The target is a CHAD domain-containing protein, with this sequence: MSEMSAGTALRQLHQAQAGLKKARHALRMVRGNPDKAPSVLKIGWESLVQCHRLVGAIPLAAADDAVMTKQLAVQRYATALLVRLRRVARNDFTGTDDDDAGDDDES

Its binding site is a largely helical surface, where aromatic and aliphatic side chains lie among polar and charged ones. The starting design is a 91-residue minibinder: SKKKYARSLKEIIALLAKIQKEYVDDEDLSKEEIREIAYAKLEKQIKEENESEEDIKEELKKLEEMRKKMKPNFDVNLDNMREFKKYEKEQ

In silico complex, binder last:
């Protein structure tokens, strides 16, 4: 099994989260700017693929309480972004903010 | 000791992830059903791999604690994998 430390796992989760925040920002910008959809789809997809790889590289053997808590938050965030990205891909810009994380990070 | 080799908490978590991956593409099963299948397989393995009832009882207690702790992570990981695959198919 992989011997990745919990500290390294947390660093990778923070890196994944940072990428997801960039994708979320791009998704919010497309609401009034449909012409930006192709670049938003590219940024979003690249961020989600990187998140998938970073999380998938974390062996569950490294999963102490902090890693598990952060993994949960990161994956919830990634899932919400996937749903929003699918809507943009279908030219549906109406379902903004239903990532429903109750996310107060905006303020 | 052989007990230490059988399963640590981290090894139980690794087995859950492996079992979840085996069922991620089964669209007929809910994530609750997949979770129950995964834990049922782990219980069976614990009973088959341990020789004494005392060891089995201890391992099942660890599994139950893990089941409660990991439920949100199990569910979210499955949701993420399924949403990822949906997006890939729709490109």
């Amino acid at each position: 099994m992989s011997e990745m430390s919990a500290g390294t796992a947390l660093r990778q989760l923070h890196q994944a989260q940072a990428g997801l925040k960039k994708a979320r920002h791009a998704l919010r910008m497309v609401r009034g700017n449909p012409d930006k959809a192709p670049s938003v789809l590219k940024i979003g997809w690249e961020s989600l693929v990187q998140c998938h790889r970073l999380v998938g590289a974390i062996p569950l053997a490294a999963a102490d309480d902090a890693v598990m808590t952060k993994q949960l938050a990161v994956q919830r965030y990634a899932t919400a972004l996937l749903v929003r990205l699918r809507r943009v891909a279908r030219n549906d810009f109406t379902g903004t903010d239903d990532d429903d994380a109750g996310d107060d990070d905006e303020s | 000791s052989k007990k230490k080799y059988a399963r640590s908490l981290k090894e139980i978590i690794a087995l859950l992830a492996k079992i979840q991956k085996e069922y991620v593409d089964d669209e007929d099963l809910s994530k609750e059903e997949i979770r129950e299948i995964a834990y049922a397989k782990l219980e069976k393995q614990i009973k088959e791999e341990n020789e004494s009832e005392e060891d089995i009882k201890e391992e099942l207690k660890k599994l139950e604690e893990m089941r409660k702790k990991m439920k949100p992570n199990f569910d979210v990981n499955l949701d993420n994998m399924r949403e990822f695959k949906k997006y890939e198919k729709e490109q």

All structures and binding changes here are computed rather than measured.

The binder's third helix runs from target Asp65 and Met68, past Leu72, to Trp45 and Arg86, while its first helix meets target Leu60. Every mutation is in the binder, and each mutant is compared with the reference, the best design so far, initially the starting design.

## Asn73 to Glu

Asn73 to Glu is predicted to render the binder far less potent. Asn73 rests against target Met68 and hydrogen-bonds to its backbone, whereas the mutant cannot be placed reliably. Glutamate is longer and lacks the amide's hydrogen-bond donor, which may explain the loss.

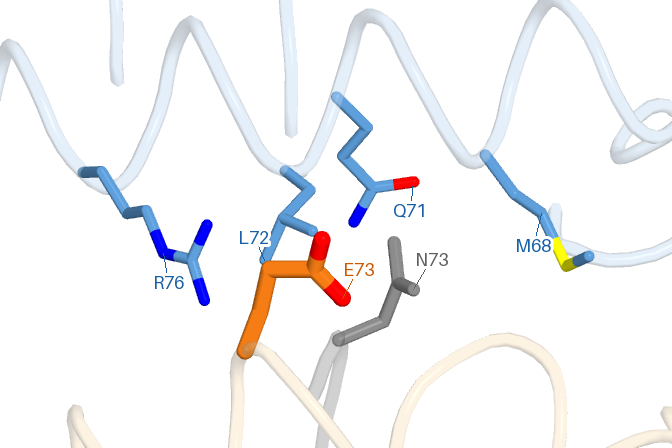
Asn73 to Glu overlaid on the reference pose, with the old side chain gray, the new one orange, and target Met68, Gln71 and Leu72 blue. These views use one predicted model apiece and draw its polar contacts as dashes; the description keeps to bonds found in a majority of the models.

## Val76 to Ile

With Val76 to Ile, predicted binding is comparable to the reference. Both side chains touch target Leu72, Gln75 and Arg76. Elsewhere, binder Asn73 gains a hydrogen bond to target Gln71, and binder Lys69 loses contact with target Met68. The extra carbon appears tolerated but brings no benefit, so valine stays.

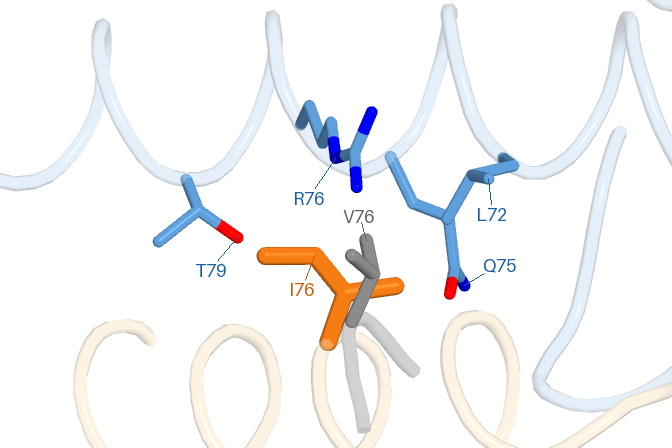
Val76 to Ile beside target Leu72, Gln75 and Arg76.

## Val76 to Leu

When Val76 changes to Leu, modelled binding drops sharply. Valine's fit against target Leu72, Gln75 and Arg76 gives way to an uncertain pose. Leucine is the same size as isoleucine but branches farther from the backbone, suggesting that shape matters here.

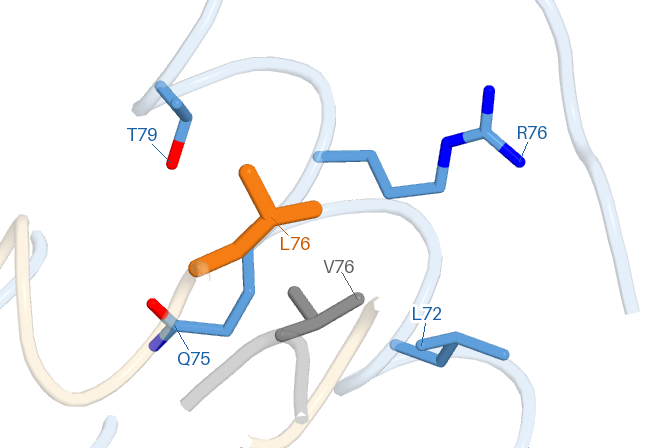
Val76 to Leu beside target Leu72, Gln75 and Arg76.

## Phe84 to Val, Tyr87 to Ile

Phe84 to Val with Tyr87 to Ile is predicted to reduce affinity greatly. In the reference, Phe84 lies against target Trp45, Val49, His52 and Leu82, and Tyr87 against target Trp45, Leu85 and Arg86. The mutant has no dependable pose. Smaller aliphatic groups probably cannot cover this broad patch, though the pair does not separate their effects.

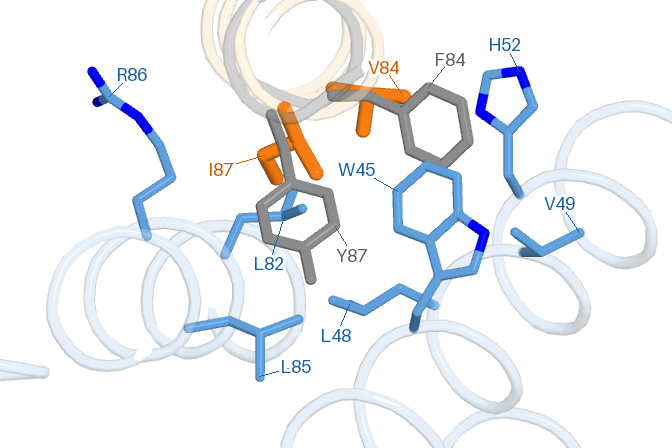
Phe84 to Val and Tyr87 to Ile overlaid on the reference pose, near target Trp45, His52, Leu82 and Arg86.

## Asn77 to Ser, Phe84 to Ser

Expected affinity is severely compromised by Asn77 to Ser with Phe84 to Ser. Asn77 hydrogen-bonds to target Gln75, and Phe84 covers the patch around target Trp45. Serine may be too short for either role, but the mutant's contacts are unresolved and neither mutation can be blamed alone.

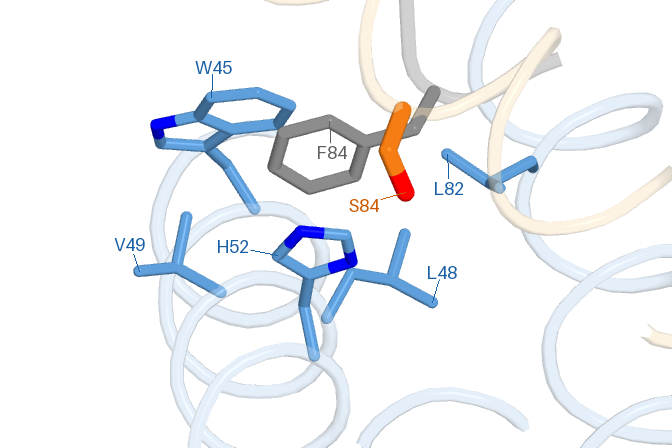
Phe84 to Ser overlaid on the reference pose, near target Trp45, Val49, His52 and Leu82.

## Ile34 to Val, Asn80 to Val

The mutant combining Ile34 to Val and Asn80 to Val binds about as well as the reference in the model. Position 34, in the second helix, has no steady target contact either way. Position 80 trades a hydrogen bond to target Thr79 for packing against target Gln75.

Binder Lys10, Met70 and Phe84 gain contacts with target Glu3, Ala61 and Leu48, respectively, while binder Glu90 loses its salt bridge to target Arg90. These shifts may cancel out, and neither mutation is kept.

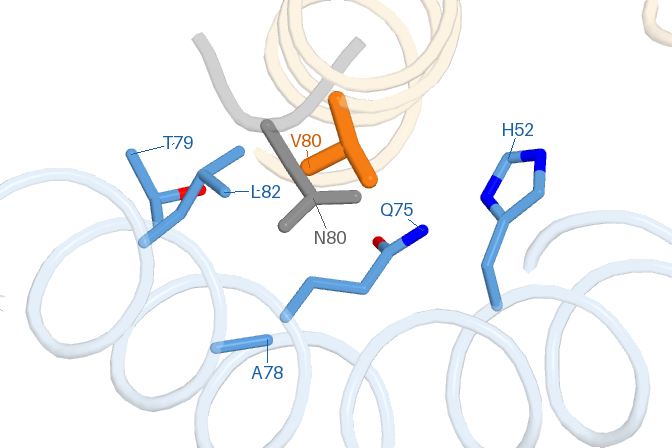
Asn80 to Val beside target Gln75 and Thr79.

## Tyr87 to Ile

Tyr87 to Ile alone makes the binder far less potent in the prediction. Tyrosine spans target Trp45, Leu85 and Arg86, while isoleucine yields no convincing complex. Losing this ring is costly even with binder Phe84 intact, perhaps because a compact side chain cannot replace its reach and flat face.

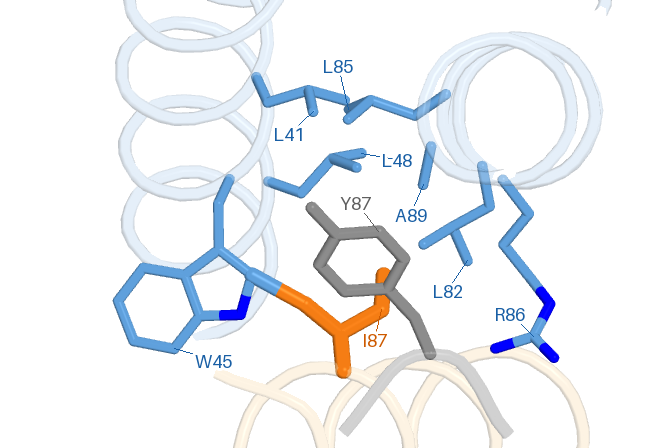
Tyr87 to Ile beside target Trp45, Leu85 and Arg86.

## Ile13 to Leu, Asn73 to Asp

With Ile13 to Leu and Asn73 to Asp, predicted binding is much weaker. Ile13 touches target Leu60 and Asn73 bonds to the backbone of target Met68, but the mutant's placement is uncertain. Aspartate, like glutamate, replaces a donor with a negative charge. That offers a shared explanation, although Leu13 may also contribute.

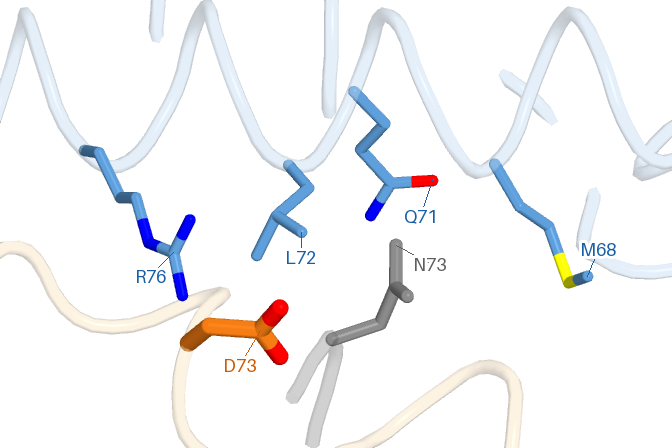
Asn73 to Asp overlaid on the reference pose, near target Met68, Gln71 and Leu72.

## Val76 to Tyr

On changing Val76 to Tyr, computed binding falls steeply. No clear arrangement replaces valine's contacts with target Leu72, Gln75 and Arg76. Together with the isoleucine and leucine results, this suggests a tight space suited to side chains branched at the beta carbon.

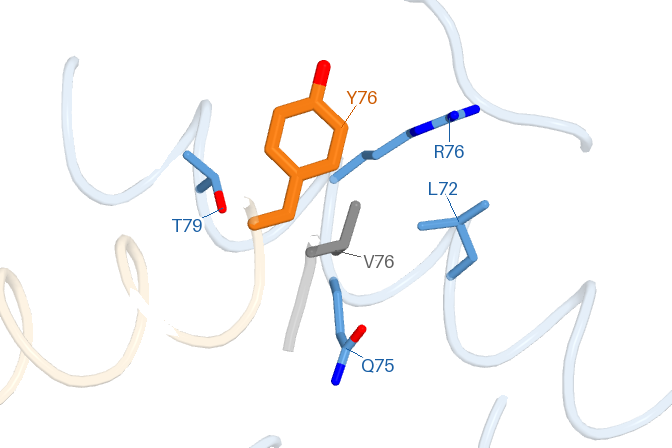
Val76 to Tyr beside target Leu72, Gln75 and Arg76.

## Ala14 to Trp

Ala14 to Trp is predicted to reduce affinity. Ala14 makes no lasting target contact and the mutant's pose is unreliable, so contacts do not explain the result. The bulky indole might disturb how the binder's first helix sits.

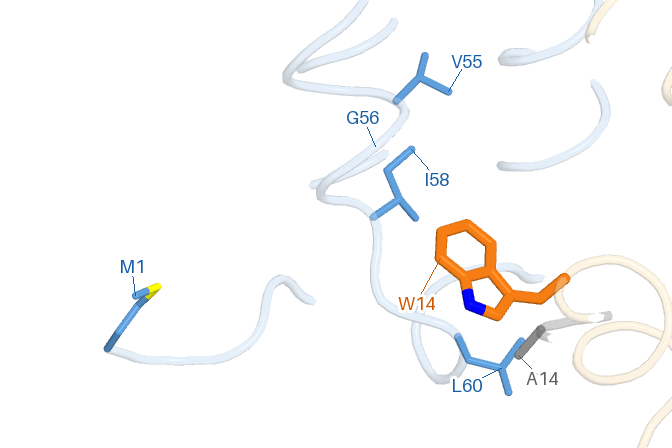
Ala14 to Trp near target Val55, Ile58 and Leu60.

## Phe84 to Glu

Modelled affinity is compromised by Phe84 to Glu. The ring lies among target Trp45, Val49, His52 and Leu82, whereas the glutamate mutant finds no well-defined position. Burying a carboxylate against this mostly nonpolar patch would strip away its water with little in return.

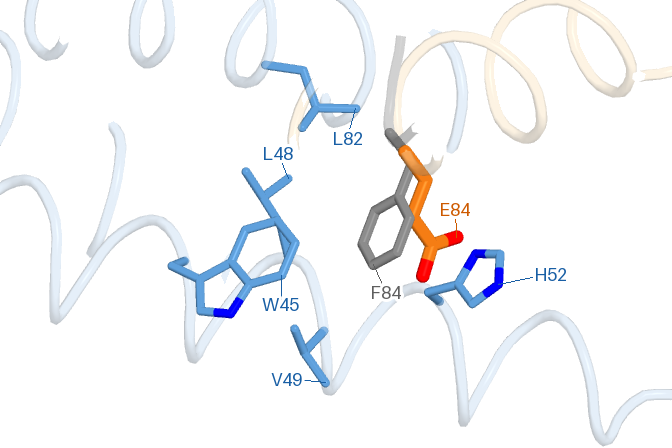
Phe84 to Glu overlaid on the reference pose, near target Trp45, Val49, His52 and Leu82.

## Pro72 to Lys

The Pro72 to Lys mutant is expected to bind far better. Both residues touch target Leu72, and lysine even brings a like charge near target Arg76, so the contacts do not account for the gain. The backbone may: proline lacks the amide hydrogen used in helical hydrogen bonds, and replacing it could steady the binder's third helix. This mutant becomes the reference.

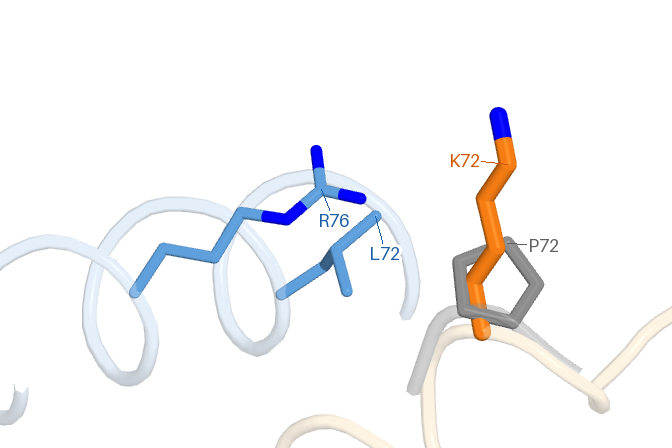
Pro72 to Lys beside target Leu72 and Arg76.

## Ile13 to Tyr

Ile13 to Tyr leaves predicted potency about the same. In the new reference Ile13 touches target Ala62, while tyrosine makes no consistent contact. That interaction seems to contribute little, and the mutation is not kept.

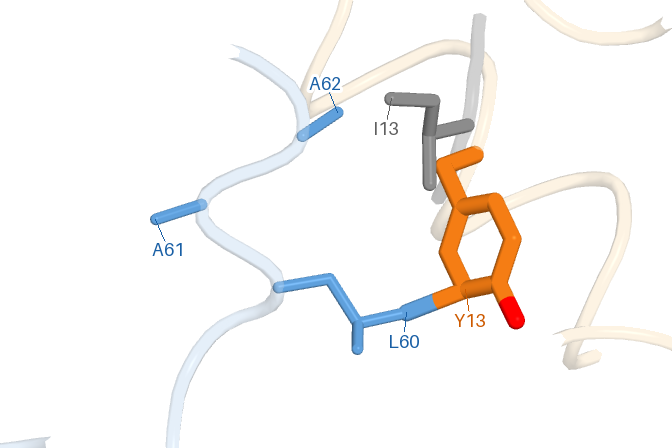
Ile13 to Tyr near target Leu60, Ala61 and Ala62.

## Ala17 to Leu

With Ala17 to Leu, computed binding is stronger. Alanine only grazes target Leu60 in the reference, whereas leucine packs against it. The longer nonpolar side chain plausibly fills a gap beside this target loop. Leu17 joins Lys72 in the reference.

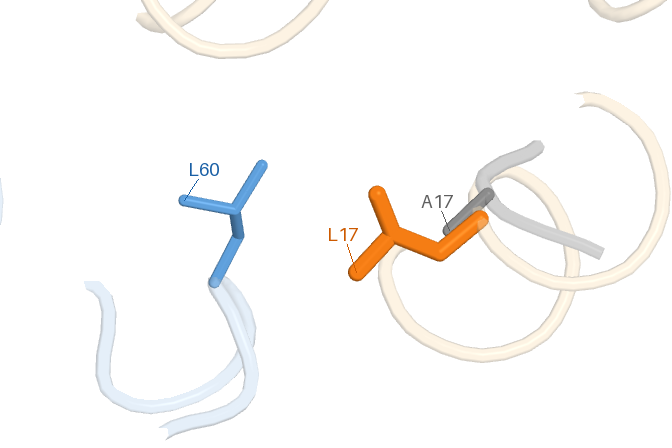
Ala17 to Leu beside target Leu60.

## Met70 to Phe, Phe84 to Gly

When Met70 to Phe is paired with Phe84 to Gly, modelled binding plummets. Met70 contacts target Leu60 and Met68, and Phe84 the patch around target Trp45, but the mutant cannot be positioned with confidence. Glycine removes the ring and tends to loosen helices, making it a likely contributor, though its effect is not isolated.

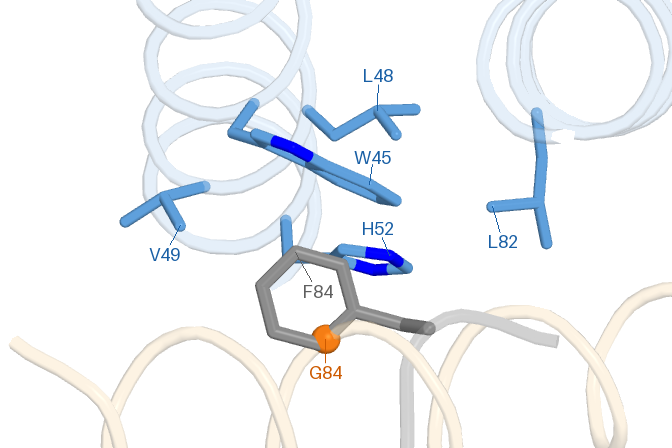
Phe84 to Gly beside target Trp45, Val49, His52 and Leu82.

## Met70 to Ala

Met70 to Ala is predicted to preserve affinity. Alanine gives up methionine's contact with target Leu60 and only brushes target Met68, so this packing appears dispensable. With nothing gained, the reference keeps Met70.

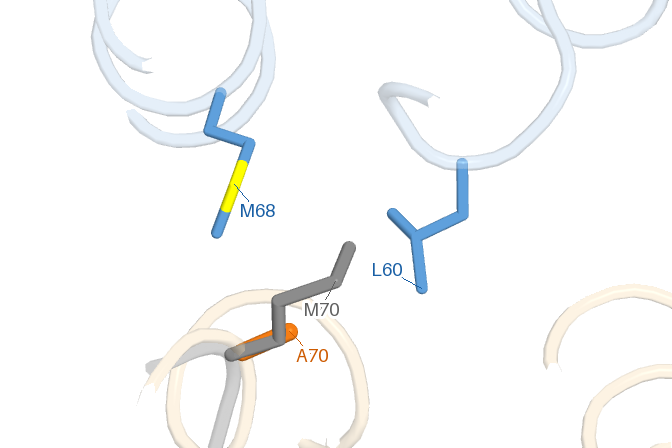
Met70 to Ala near target Leu60 and Met68.

## Asn80 to Thr

Expected affinity declines with Asn80 to Thr. Both residues hydrogen-bond to target Thr79, and binder Phe84 gains contact with target Leu48, so the contacts leave the decline unexplained. Keeping a hydrogen bond does not ensure an equivalent fit.

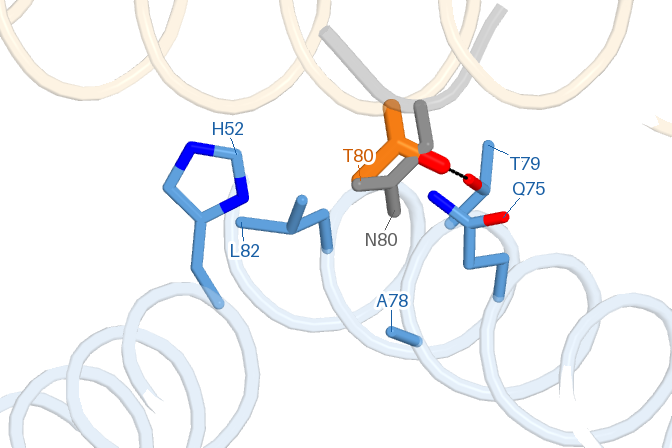
Asn80 to Thr beside target Gln75 and Thr79.

## Leu9 to Lys, Ile13 to Tyr

Leu9 to Lys with Ile13 to Tyr renders the binder more potent in the model. Position 9 loses a glancing contact with target Ala63, and position 13 keeps target Leu60 but releases Ala61. Binder Lys10 now hydrogen-bonds to that alanine's backbone, and binder Asn80 meets target Gln75. Binder Lys69 loses its bond to the target Ala63 backbone and its contact with target Met68.

The first helix may be settling differently against the target loop. Tyr13 alone was neutral before Leu17 was present, so credit cannot be assigned to either mutation. Both are carried forward.

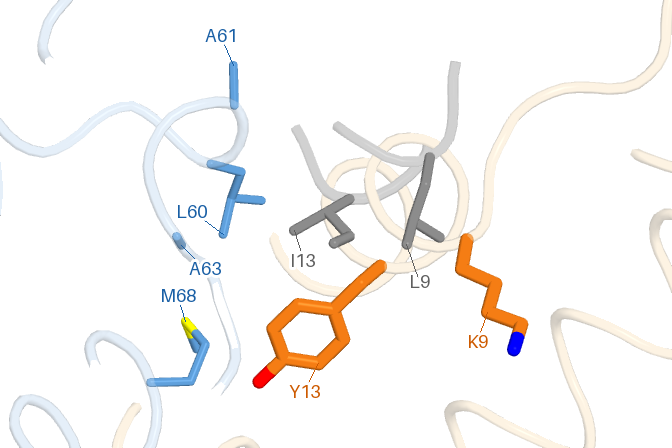
Leu9 to Lys and Ile13 to Tyr near target Leu60, Ala61 and Ala63.

## Asn80 to Ser, Glu90 to Ala

With Asn80 to Ser and Glu90 to Ala, predicted binding is far weaker. Serine loses the hydrogen bond to target Thr79 and scarcely reaches Gln75, while alanine forfeits salt bridges to target Arg86 and Arg90. Binder Phe84 also loses target Leu82, although binder Gln91 gains target Trp45. Lost polar interactions are a plausible cause, but either mutation could dominate. Neither is kept.

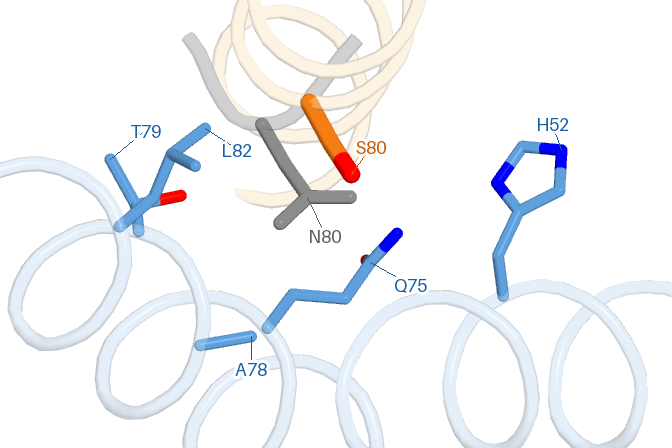
Asn80 to Ser beside target Gln75 and Thr79.

## What this target wants

The best design carries Leu9 to Lys, Ile13 to Tyr, Ala17 to Leu and Pro72 to Lys. It has a confidently modelled interface and is predicted to bind far better than the start: SKKKYARSKKEIYALLLKIQKEYVDDEDLSKEEIREIAYAKLEKQIKEENESEEDIKEELKKLEEMRKKMKKNFDVNLDNMREFKKYEKEQ

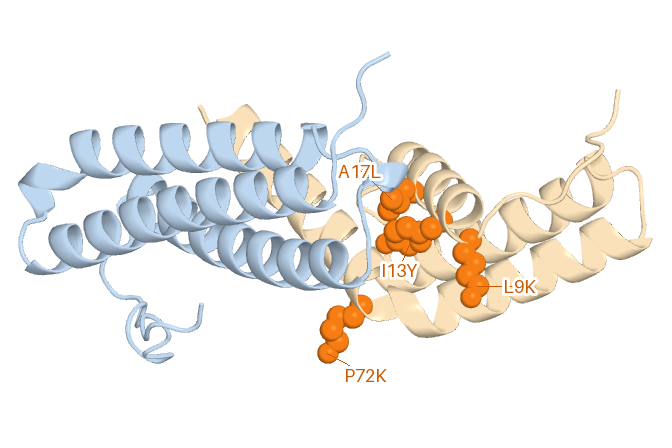
The final complex, with the target pale blue, the binder pale orange and the mutated side chains as orange spheres.

The predictions favor an interface carried by the binder's third helix, with lysine rather than proline at position 72. They favor aromatic Phe84 and Tyr87 around target Trp45, valine or isoleucine at position 76, and the neutral amide of Asn73 against the backbone of target Met68. Binder Asn77, Asn80 and Glu90 are worth retaining opposite target Gln75, Thr79 and the Arg86–Arg90 pair, although evidence for Asn77 and Glu90 comes only from double mutants.

Near the target's Leu60 loop, the predictions favor binder Leu17, though its contact does not persist in the final model, and Lys9 together with Tyr13. Binder position 70 tolerates alanine. They disfavor acids at binder positions 73 and 84, leucine or tyrosine at 76, threonine at 80, tryptophan at 14, and loss of the ring at 84 or 87.